An isoleucine sits on a loop of the DUF7674 domain-containing protein from Blastopirellula marina, right after an aspartate and a glutamate. This loop and the nearby helices form the target site for a 115-residue nanobody.

Target sequence: MTLSAAEVIERIEATYPQLSSVLHDEIVEGLTHLQIAEFSRLTQQQIDEHDCDGFQRTCRLFIELWDNAVPAVINALNVSFLEHLVFEDETILRRWAYDGMPERMRVAYEEMQLHNRRIHGQENA

Starting nanobody: EVQLVESGGGLVQAGESLRLSCAASGSSYRIGLAGWYRQPPGKQREGVAAIAGKYNTKYAESVKGRFAISKANAKNTVYLQMNSLRPEDTAVYYCKVYAGFKEYWGQGTQVTVSS

The two are predicted to dock like this:
């Protein structure tokens, strides 16, 4: 019942075939964090382009993977997908995506952003 | 159409540093997976470094600790900082980036390191 890294990538690819080339690029094959970062970038494009249906589909896929993946992949989904998302930008309105995100994802996102603000302030100070 | 403009190559002495830049133009898409490759004289092209997202990097063993890849998303630009250069780093360096979900290659920039 637990999804391996390869199985998670297969499910992402099945949902978003446009990711096939980058997910199987020789330099990233087997590097789960880099592959998941590309999934995050596709998702960010959905947010930036106001693709509500696509973003909802992505959130459903994310929750499915998050609930069923091995711990190392769950970590990549947190730090290389969810943490990477940007909902605040002076030139693009993204509140609709933040408000439409499942509560579980929003809570986890907020916890990571709070942690990052503490680390960022320490590193910049 | 996306175009990649590489710069920063040249001739340097062993132990010196160079910074390569690869600027993507003609695309409104975010730069995704990006990497630097090199082709030494008479050898096959080999991967040097890659970056995806904020923090996810990979380096060839021969350059770990000496080279650093980074990207500036606001400028659609990828960098390779090359420190402690050695003659064996002599090669044509190519950037490869994904813009949208399609890969693009630069035309290459020569790096020559003399002893």
């Amino acid at each position: 019942m637990t999804l391996s890294a390869a199985e998670v990538i297969e499910r992402i690819e099945a949902t978003y075939p446009q990711l096939s080339s980058v997910l199987h690029d020789e330099i990233v094959e087997g590097l789960t964090h880099l592959q998941i970062a590309e999934f995050s970038r596709l998702t960010q494009q959905q947010i930036d382009e106001h693709d509500c249906d696509g973003f909802q589909r992505t959130c459903r896929l994310f929750i499915e993977l998050w609930d069923n993946a091995v711990p190392a992949v769950i970590n990549a989904l947190n730090v290389s997908f969810l943490e990477h998302l940007v909902f605040e930008d002076e030139t693009i309105l993204r509140r609709w995506a933040y408000d439409g995100m499942p509560e579980r994802m929003r809570v986890a996102y907020e916890e990571m952003q709070l942690h990052n603000r503490r680390i960022h302030g320490q590193e910049n100070a | 159409e996306v175009q990649l403009v590489e710069s920063g190559g040249g001739l340097v002495q062993a132990g010196e540093s160079l910074r390569l830049s690869c600027a993507a133009s003609g695309s409104s898409y975010r730069i995704g997976l990006a990497g630097w490759y090199r082709q030494p004289p008479g050898k096959q092209r080999e991967g040097v470094a890659a970056i995806a997202g904020k923090y996810n990097t990979k380096y060839a063993e021969s350059v770990k600790g000496r080279f650093a890849i980074s990207k500036a998303n606001a400028k659609n630009t990828v960098y390779l900082q090359m420190n402690s250069l050695r003659p064996e780093d002599t090669a044509v360096y190519y950037c490869k980036v994904y813009a949208g979900f399609k890969e693009y290659w630069g035309q290459g920039t020569q790096v020559t390191v003399s002893s």

All structures are predicted, and every change in binding is computed from them, not measured. Numbering runs sequentially along each chain, not by an antibody scheme.

At the start, binder L33, Y37 and A50 surround that isoleucine, target I27. The binder's CDR2 reaches target L34 and H84, while its CDR3 spans target D25 to R41. Each mutant carries swaps in the binder, made on the best design so far.

The first mutant is L33Y, in CDR1. The leucine rests against target V22, D25, I27, V28 and E38, and its backbone hydrogen-bonds to E38. Scored, the variant gets a predicted verdict of strongly detrimental. No reliable pose emerges, perhaps because the ring is too bulky for the space between loop and helix. Leucine stays.

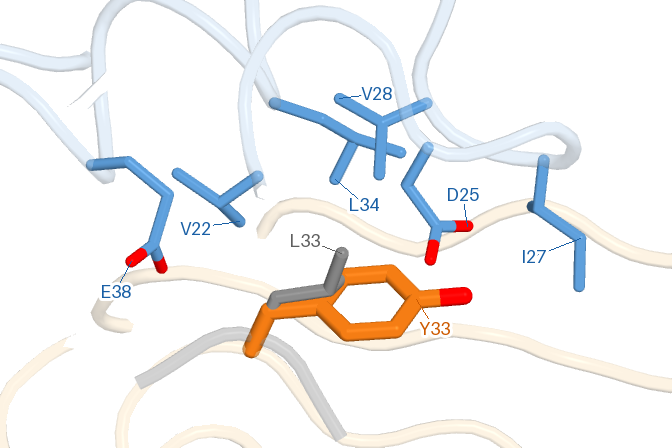
L33Y, with the old side chain in gray, the new one in orange, and target V22, D25, I27, V28, L34 and E38 in blue. Only one of the repeated predictions is pictured each time, with dashes for its possible hydrogen bonds; the text follows the consensus of the predictions, so the two can differ.

I31S/G32H changes CDR1 residues that only graze the target, I31 at R41 and G32 at E38 and R41. Against this target, the pair is predicted to be unfavorable. Binder H32 leans on target R41 and S31 finds no lasting partner. The pose moves, breaking backbone hydrogen bonds to target E38 and R41. The histidine may push CDR1 off the helix, though neither swap is tested alone.

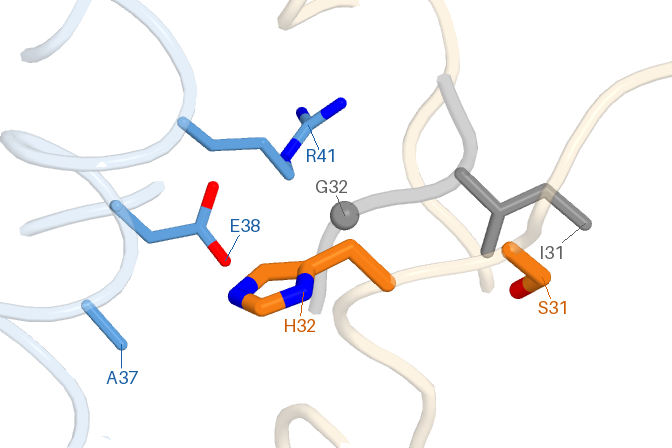
I31S/G32H beside target A37, E38 and R41.

L33I puts an isomer in place of the leucine lying between the target's loop and E38. Note on L33I: it weakens predicted affinity. Isoleucine still touches target V22, I27 and V28 but gives up D25 and E38, and CDR2 loses contacts with target H33 and H84. Branching next to the backbone probably fits this space poorly, so hydrophobicity alone seems insufficient.

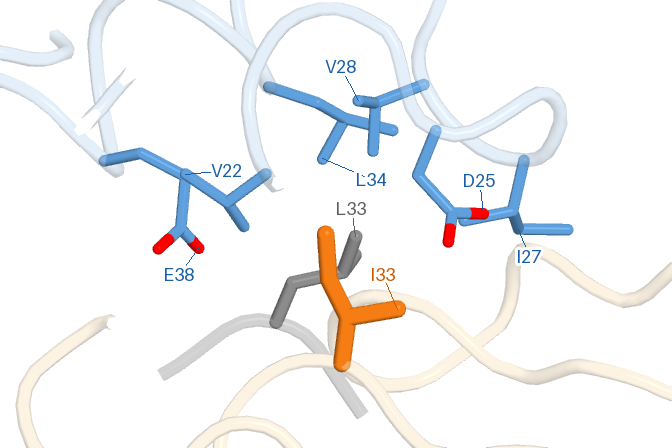
L33I among target V22, D25, I27, V28 and E38.

K96R alters the CDR3 lysine that forms a salt bridge with target D25. If you make this swap, predicted binding goes down sharply. The bridge survives, but the nanobody repositions, taking binder L33 off target E38 and binder Y37 off target I27. The larger guanidinium group likely keeps the charge pair at the expense of the surrounding fit.

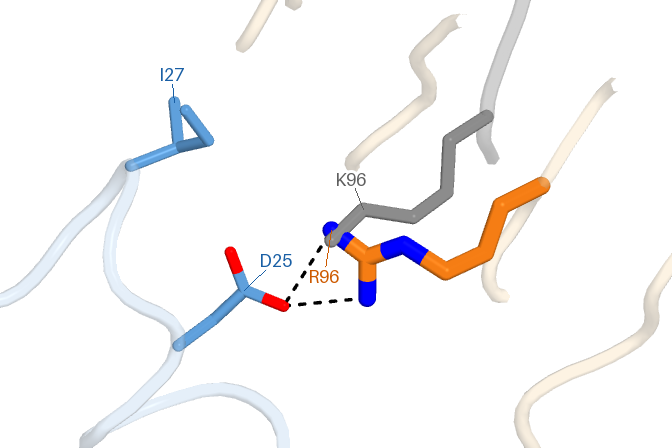
K96R with target D25 and I27.

Y98R/G100Y is also in CDR3. Binder Y98 lies against target S21, V22 and D25, hydrogen-bonding to S21 and D25, and the G100 backbone bonds to target R41. The pair is highly unfavorable for modelled binding, and the complex has no dependable pose. Removing a well-placed ring, adding bulk at the glycine, or both could be responsible.

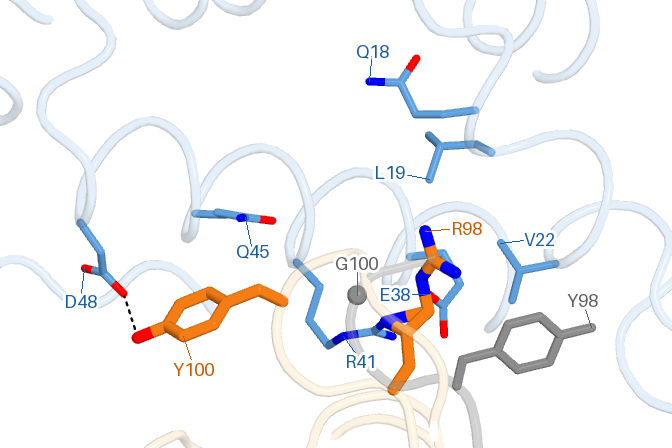
Y98R/G100Y near target Q18, L19, V22, E38 and R41.

G32L/Y55G replaces the glycine that skims target E38 and R41, along with a CDR2 tyrosine that has no consistent target contact. The modelled complex is likely much looser than with the best design so far, still the starting nanobody. The mutant cannot be placed with confidence. Crowding at position 32 would agree with the histidine mutant, but Y55G could also unsettle CDR2.

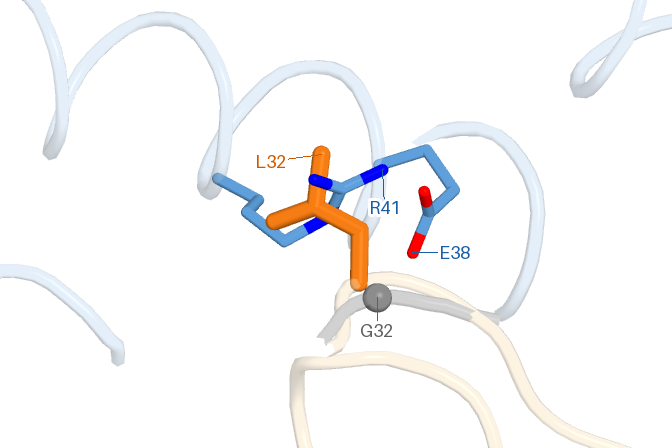
G32L, laid onto the earlier design's pose, with target E38 and R41.

K54Y/E103K changes CDR2 and CDR3. Binder K54 touches target H84 and bonds to it through the backbone, while binder E103 sits near the similarly charged target D25. The computed verdict on this variant is beneficial, and both swaps carry forward. Y54 lies against target A37 and H84 and hydrogen-bonds to S40, and K103 just brushes target D25. Binder K58 gains a bond to the target I27 backbone, although CDR1 loses its backbone bonds to target E38 and R41. Better helix coverage and relief of charge repulsion are both plausible, and this mutant cannot separate them.

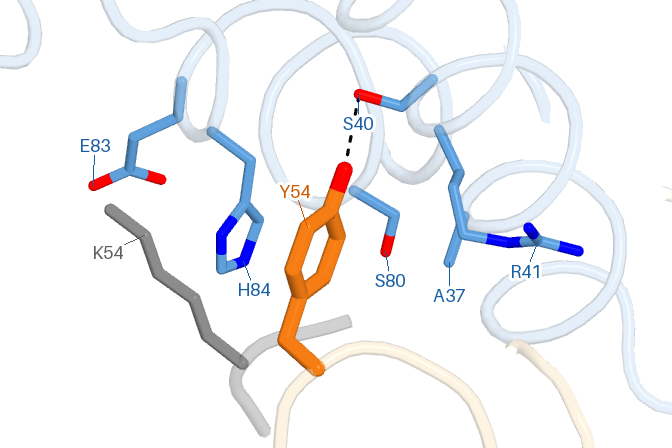
K54Y with target A37, S40, S80 and H84.

L33P replaces a leucine that now touches target V22, D25, I27 and V28. For this target the prediction is favorable, and proline is kept. Its ring meets target V22, I27, V28 and E38, and binder R30 regains its backbone bond to target R41. A compact ring probably fills the space while steadying CDR1, and the backbone bond to E38 is no longer there to lose.

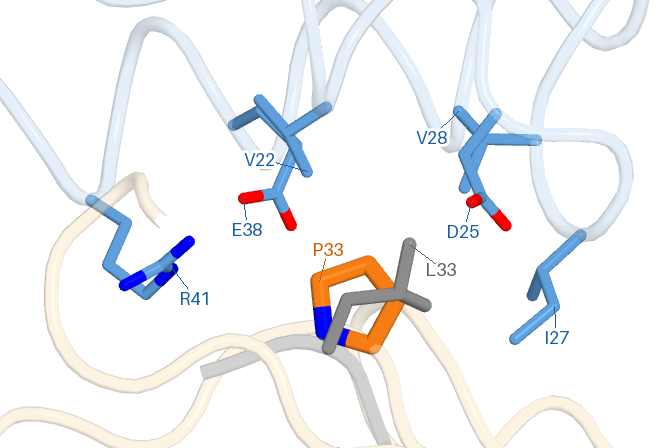
L33P among target V22, I27, V28, E38 and R41.

G32D/K58S/Y98G reaches all three CDRs. Binder G32 grazes target E38 and R41, binder K58 holds target I27, and binder Y98 engages target S21, V22 and D25. Of note, these swaps greatly weaken expected affinity. No trustworthy pose remains. Stripping two hydrogen-bonding side chains while placing an acid near target E38 offers several possible causes.

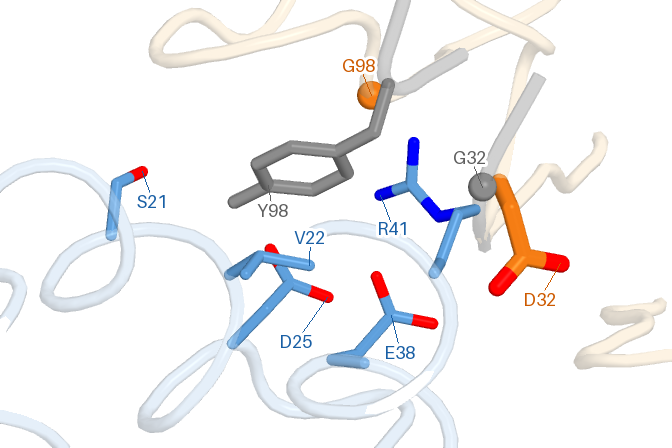
G32D and Y98G, laid onto the earlier design's pose, with target S21, V22, D25, E38 and R41.

I31W/G32D/A50I enlarges the CDR1 residues that lightly touch target R41, plus the CDR2 alanine against target I27. Make these swaps and computed binding falls steeply. Again there is no convincing pose to inspect. Overfilling is a reasonable guess, and every mutant with a side chain at position 32 has fared worse, though always in company with other swaps.

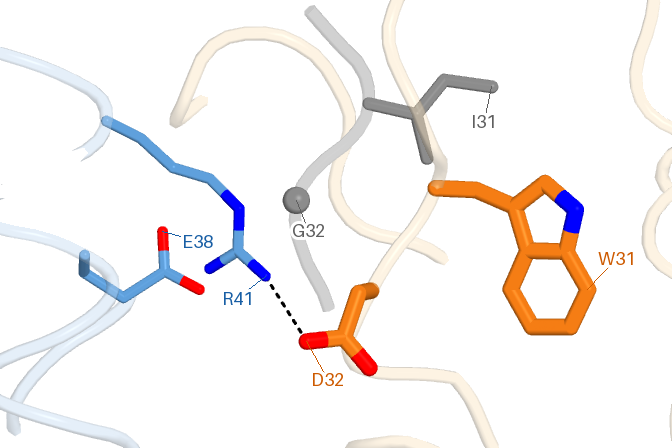
I31W and G32D beside target E38 and R41.

R30E reverses the charge of a CDR1 residue whose only steady contact is now a backbone hydrogen bond to target R41. The swap is neutral for predicted binding, so arginine stays. Glutamate makes the same bond, which presumably depends little on side-chain charge.

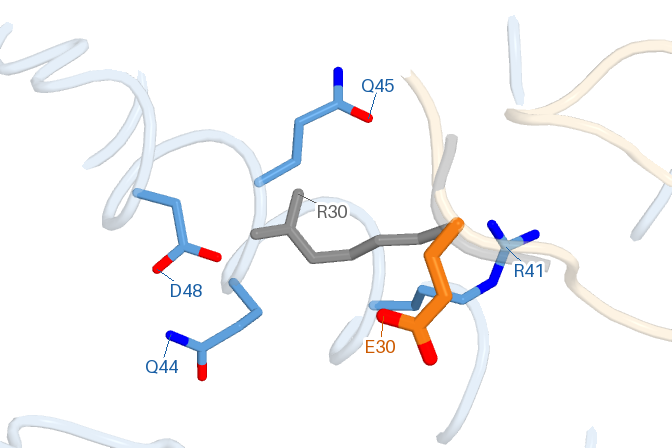
R30E with target R41, Q44, Q45 and D48.

F101Y adds a hydroxyl to the CDR3 ring nestled among target L19, R41 and L42. The resulting complex is predicted to be far looser than with the best design so far. Tyrosine touches target Q18 instead, while binder P33 loses target I27 and binder Y54 loses target A37 and S40. The leucine-lined patch probably cannot accommodate a polar tip, and displacing the ring seems to disturb the wider interface.

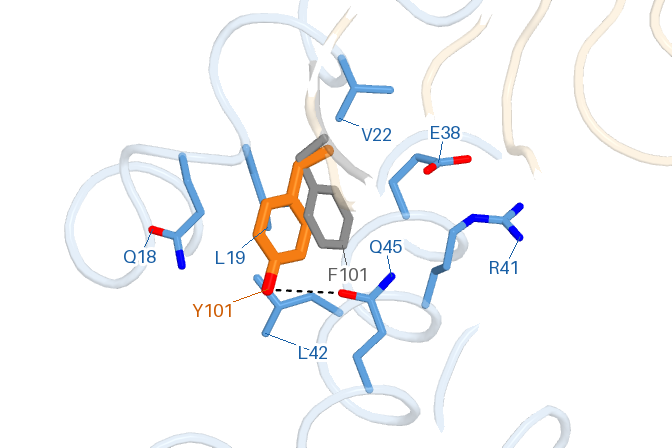
F101Y among target Q18, L19, R41 and L42.

P33Y replaces the proline seated on target V22, I27, V28 and E38. Scoring gives a predicted verdict of severely detrimental. Tyrosine hydrogen-bonds to target D25 and touches the loop, but leaves V22 and E38, and binder Y54 and K58 lose hydrogen bonds. As with L33Y, the ring appears too large, and its new bond does not compensate.

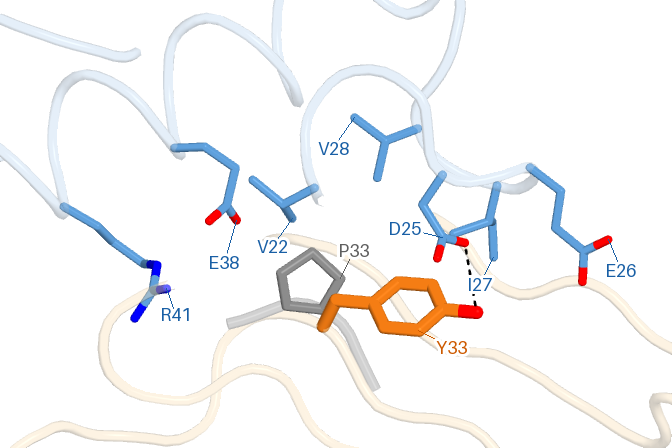
P33Y with target V22, D25, I27, V28 and E38.

R30M puts an uncharged chain where arginine bonds through its backbone to target R41. Against the target, it has essentially no predicted effect and is not retained. Methionine keeps the bond and also rests on R41, an extra contact that apparently adds little.

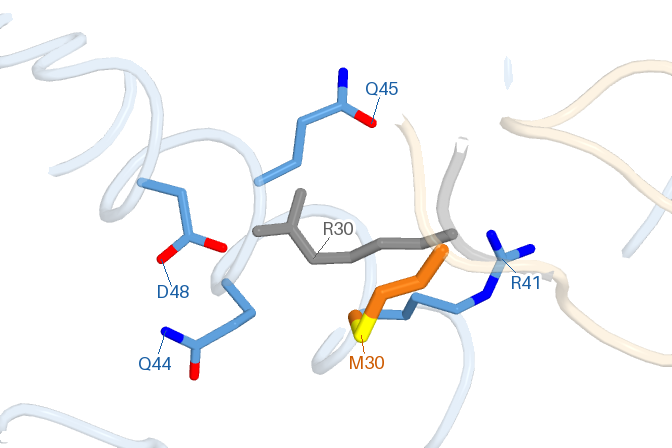
R30M near target R41, Q44, Q45 and D48.

R30G/A52G/Y54R changes that arginine, the alanine on target L34, and the tyrosine that covers target A37, S80 and H84 and bonds to S40 and the S80 backbone. Note on this trio: modelled affinity weakens. Neither G30 nor R54 holds a target contact, and G52 only skims target I27 and L34. Losing the tyrosine is a likely cost, though the new glycines may also loosen their loops.

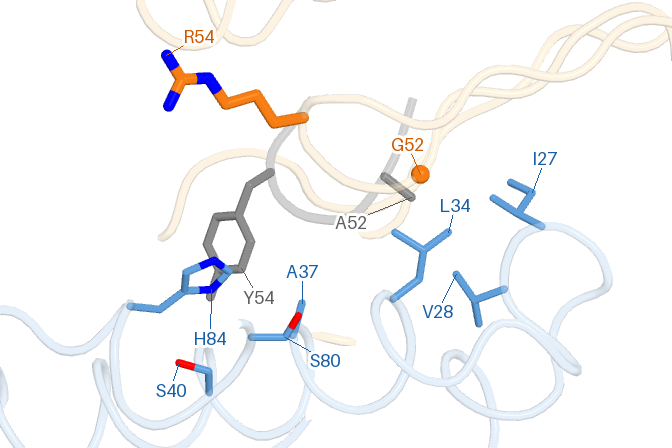
A52G and Y54R with target I27, L34, A37, S40, S80 and H84.

S28T/N56E/G100N changes a CDR1 serine with no stable contact, a CDR2 asparagine against target L34, and the CDR3 glycine whose backbone bonds to target R41. If you make all three, predicted binding goes up, and this becomes the best design so far. Binder E56 hydrogen-bonds to target H33 and lies against H33 and L34. T28 and N100 have no steady partners, while binder Y29 gains a hydrogen bond to target D48. The glutamate's longer reach is the most visible explanation, but the other swaps could contribute by reshaping their loops.

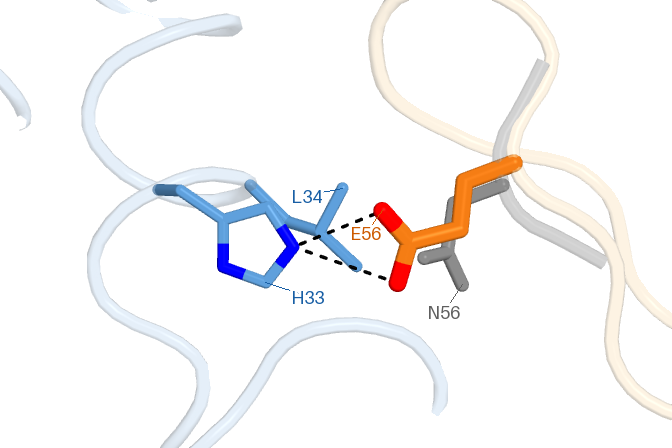
N56E beside target H33 and L34.

R30K/G35E comes next. Binder R30 now forms a salt bridge with target D48, lies near target R94 and keeps its backbone bond to R41, while binder G35 grazes target I27. The pair is unfavorable for computed binding. K30 keeps only the backbone bond. E35 touches target I27 but sits close to the acidic D25 and E26, and binder K96 loses a salt bridge with E26. Repulsion is the likelier cause, given the earlier tolerance at position 30, although it is not isolated.

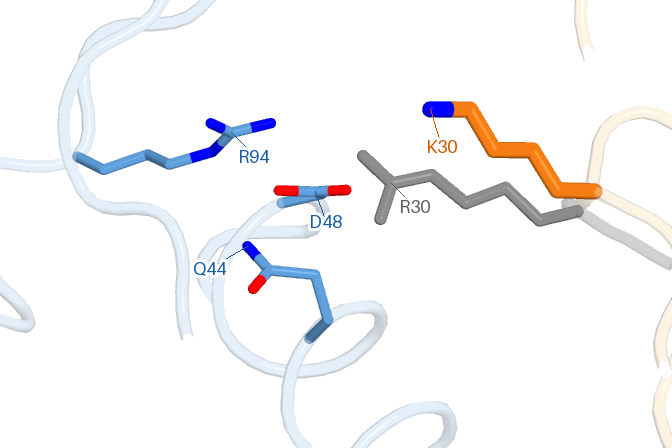
R30K with target Q44, D48 and R94.

R30P removes the same arginine, with its bridge to target D48 and its proximity to target R94. The modelled complex is likely no different in strength from the best design so far, and arginine is retained. Proline preserves the backbone bond to target R41, and binder Y29 moves from target D48 to E49. The salt bridge seems dispensable, perhaps because the nearby positive charge offsets it.

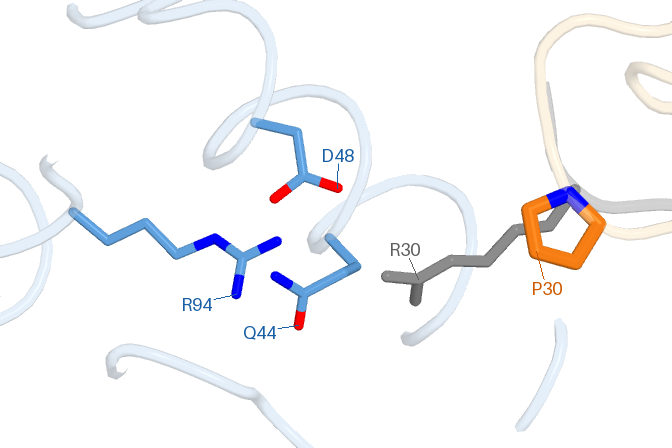
R30P near target Q44, D48 and R94.

The overall best design carries S28T/L33P/K54Y/N56E/G100N/E103K. It is predicted to bind far better than the start, with a confidently modelled interface.

Final sequence: EVQLVESGGGLVQAGESLRLSCAASGSTYRIGPAGWYRQPPGKQREGVAAIAGYYETKYAESVKGRFAISKANAKNTVYLQMNSLRPEDTAVYYCKVYANFKKYWGQGTQVTVSS

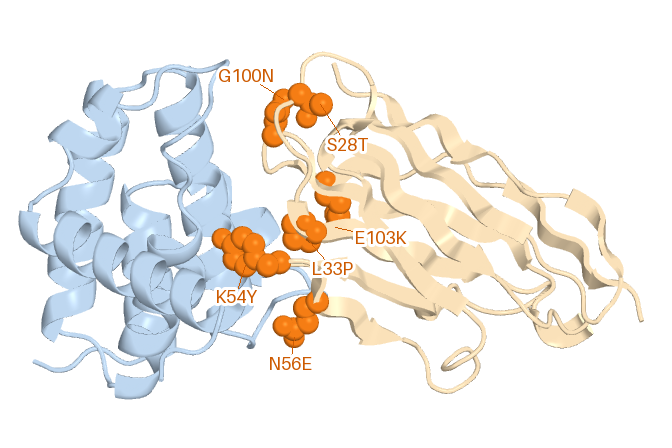
The whole final complex, with the target in pale blue, the binder in pale orange, and side chains that differ from the start as orange spheres.

The predictions favor a close, compact fit around target V22, I27 and V28. Single swaps give the clearest guidance: proline at binder position 33 over leucine, isoleucine or tyrosine, lysine over arginine at 96 for the acidic loop, and phenylalanine over tyrosine at 101 for target L19, R41 and L42. Combined swaps and modelled contacts also support binder Y98 against target S21 and D25, binder Y54 across target A37, S40 and H84, binder E56 at target H33, and binder K58 at the target I27 backbone.

Binder position 30 accepts varied side chains and appears to work mainly through its backbone. With less certainty, the predictions favor keeping binder positions 32 and 50 small, and avoiding acids at 35 and 103, which lie near the target's negatively charged loop.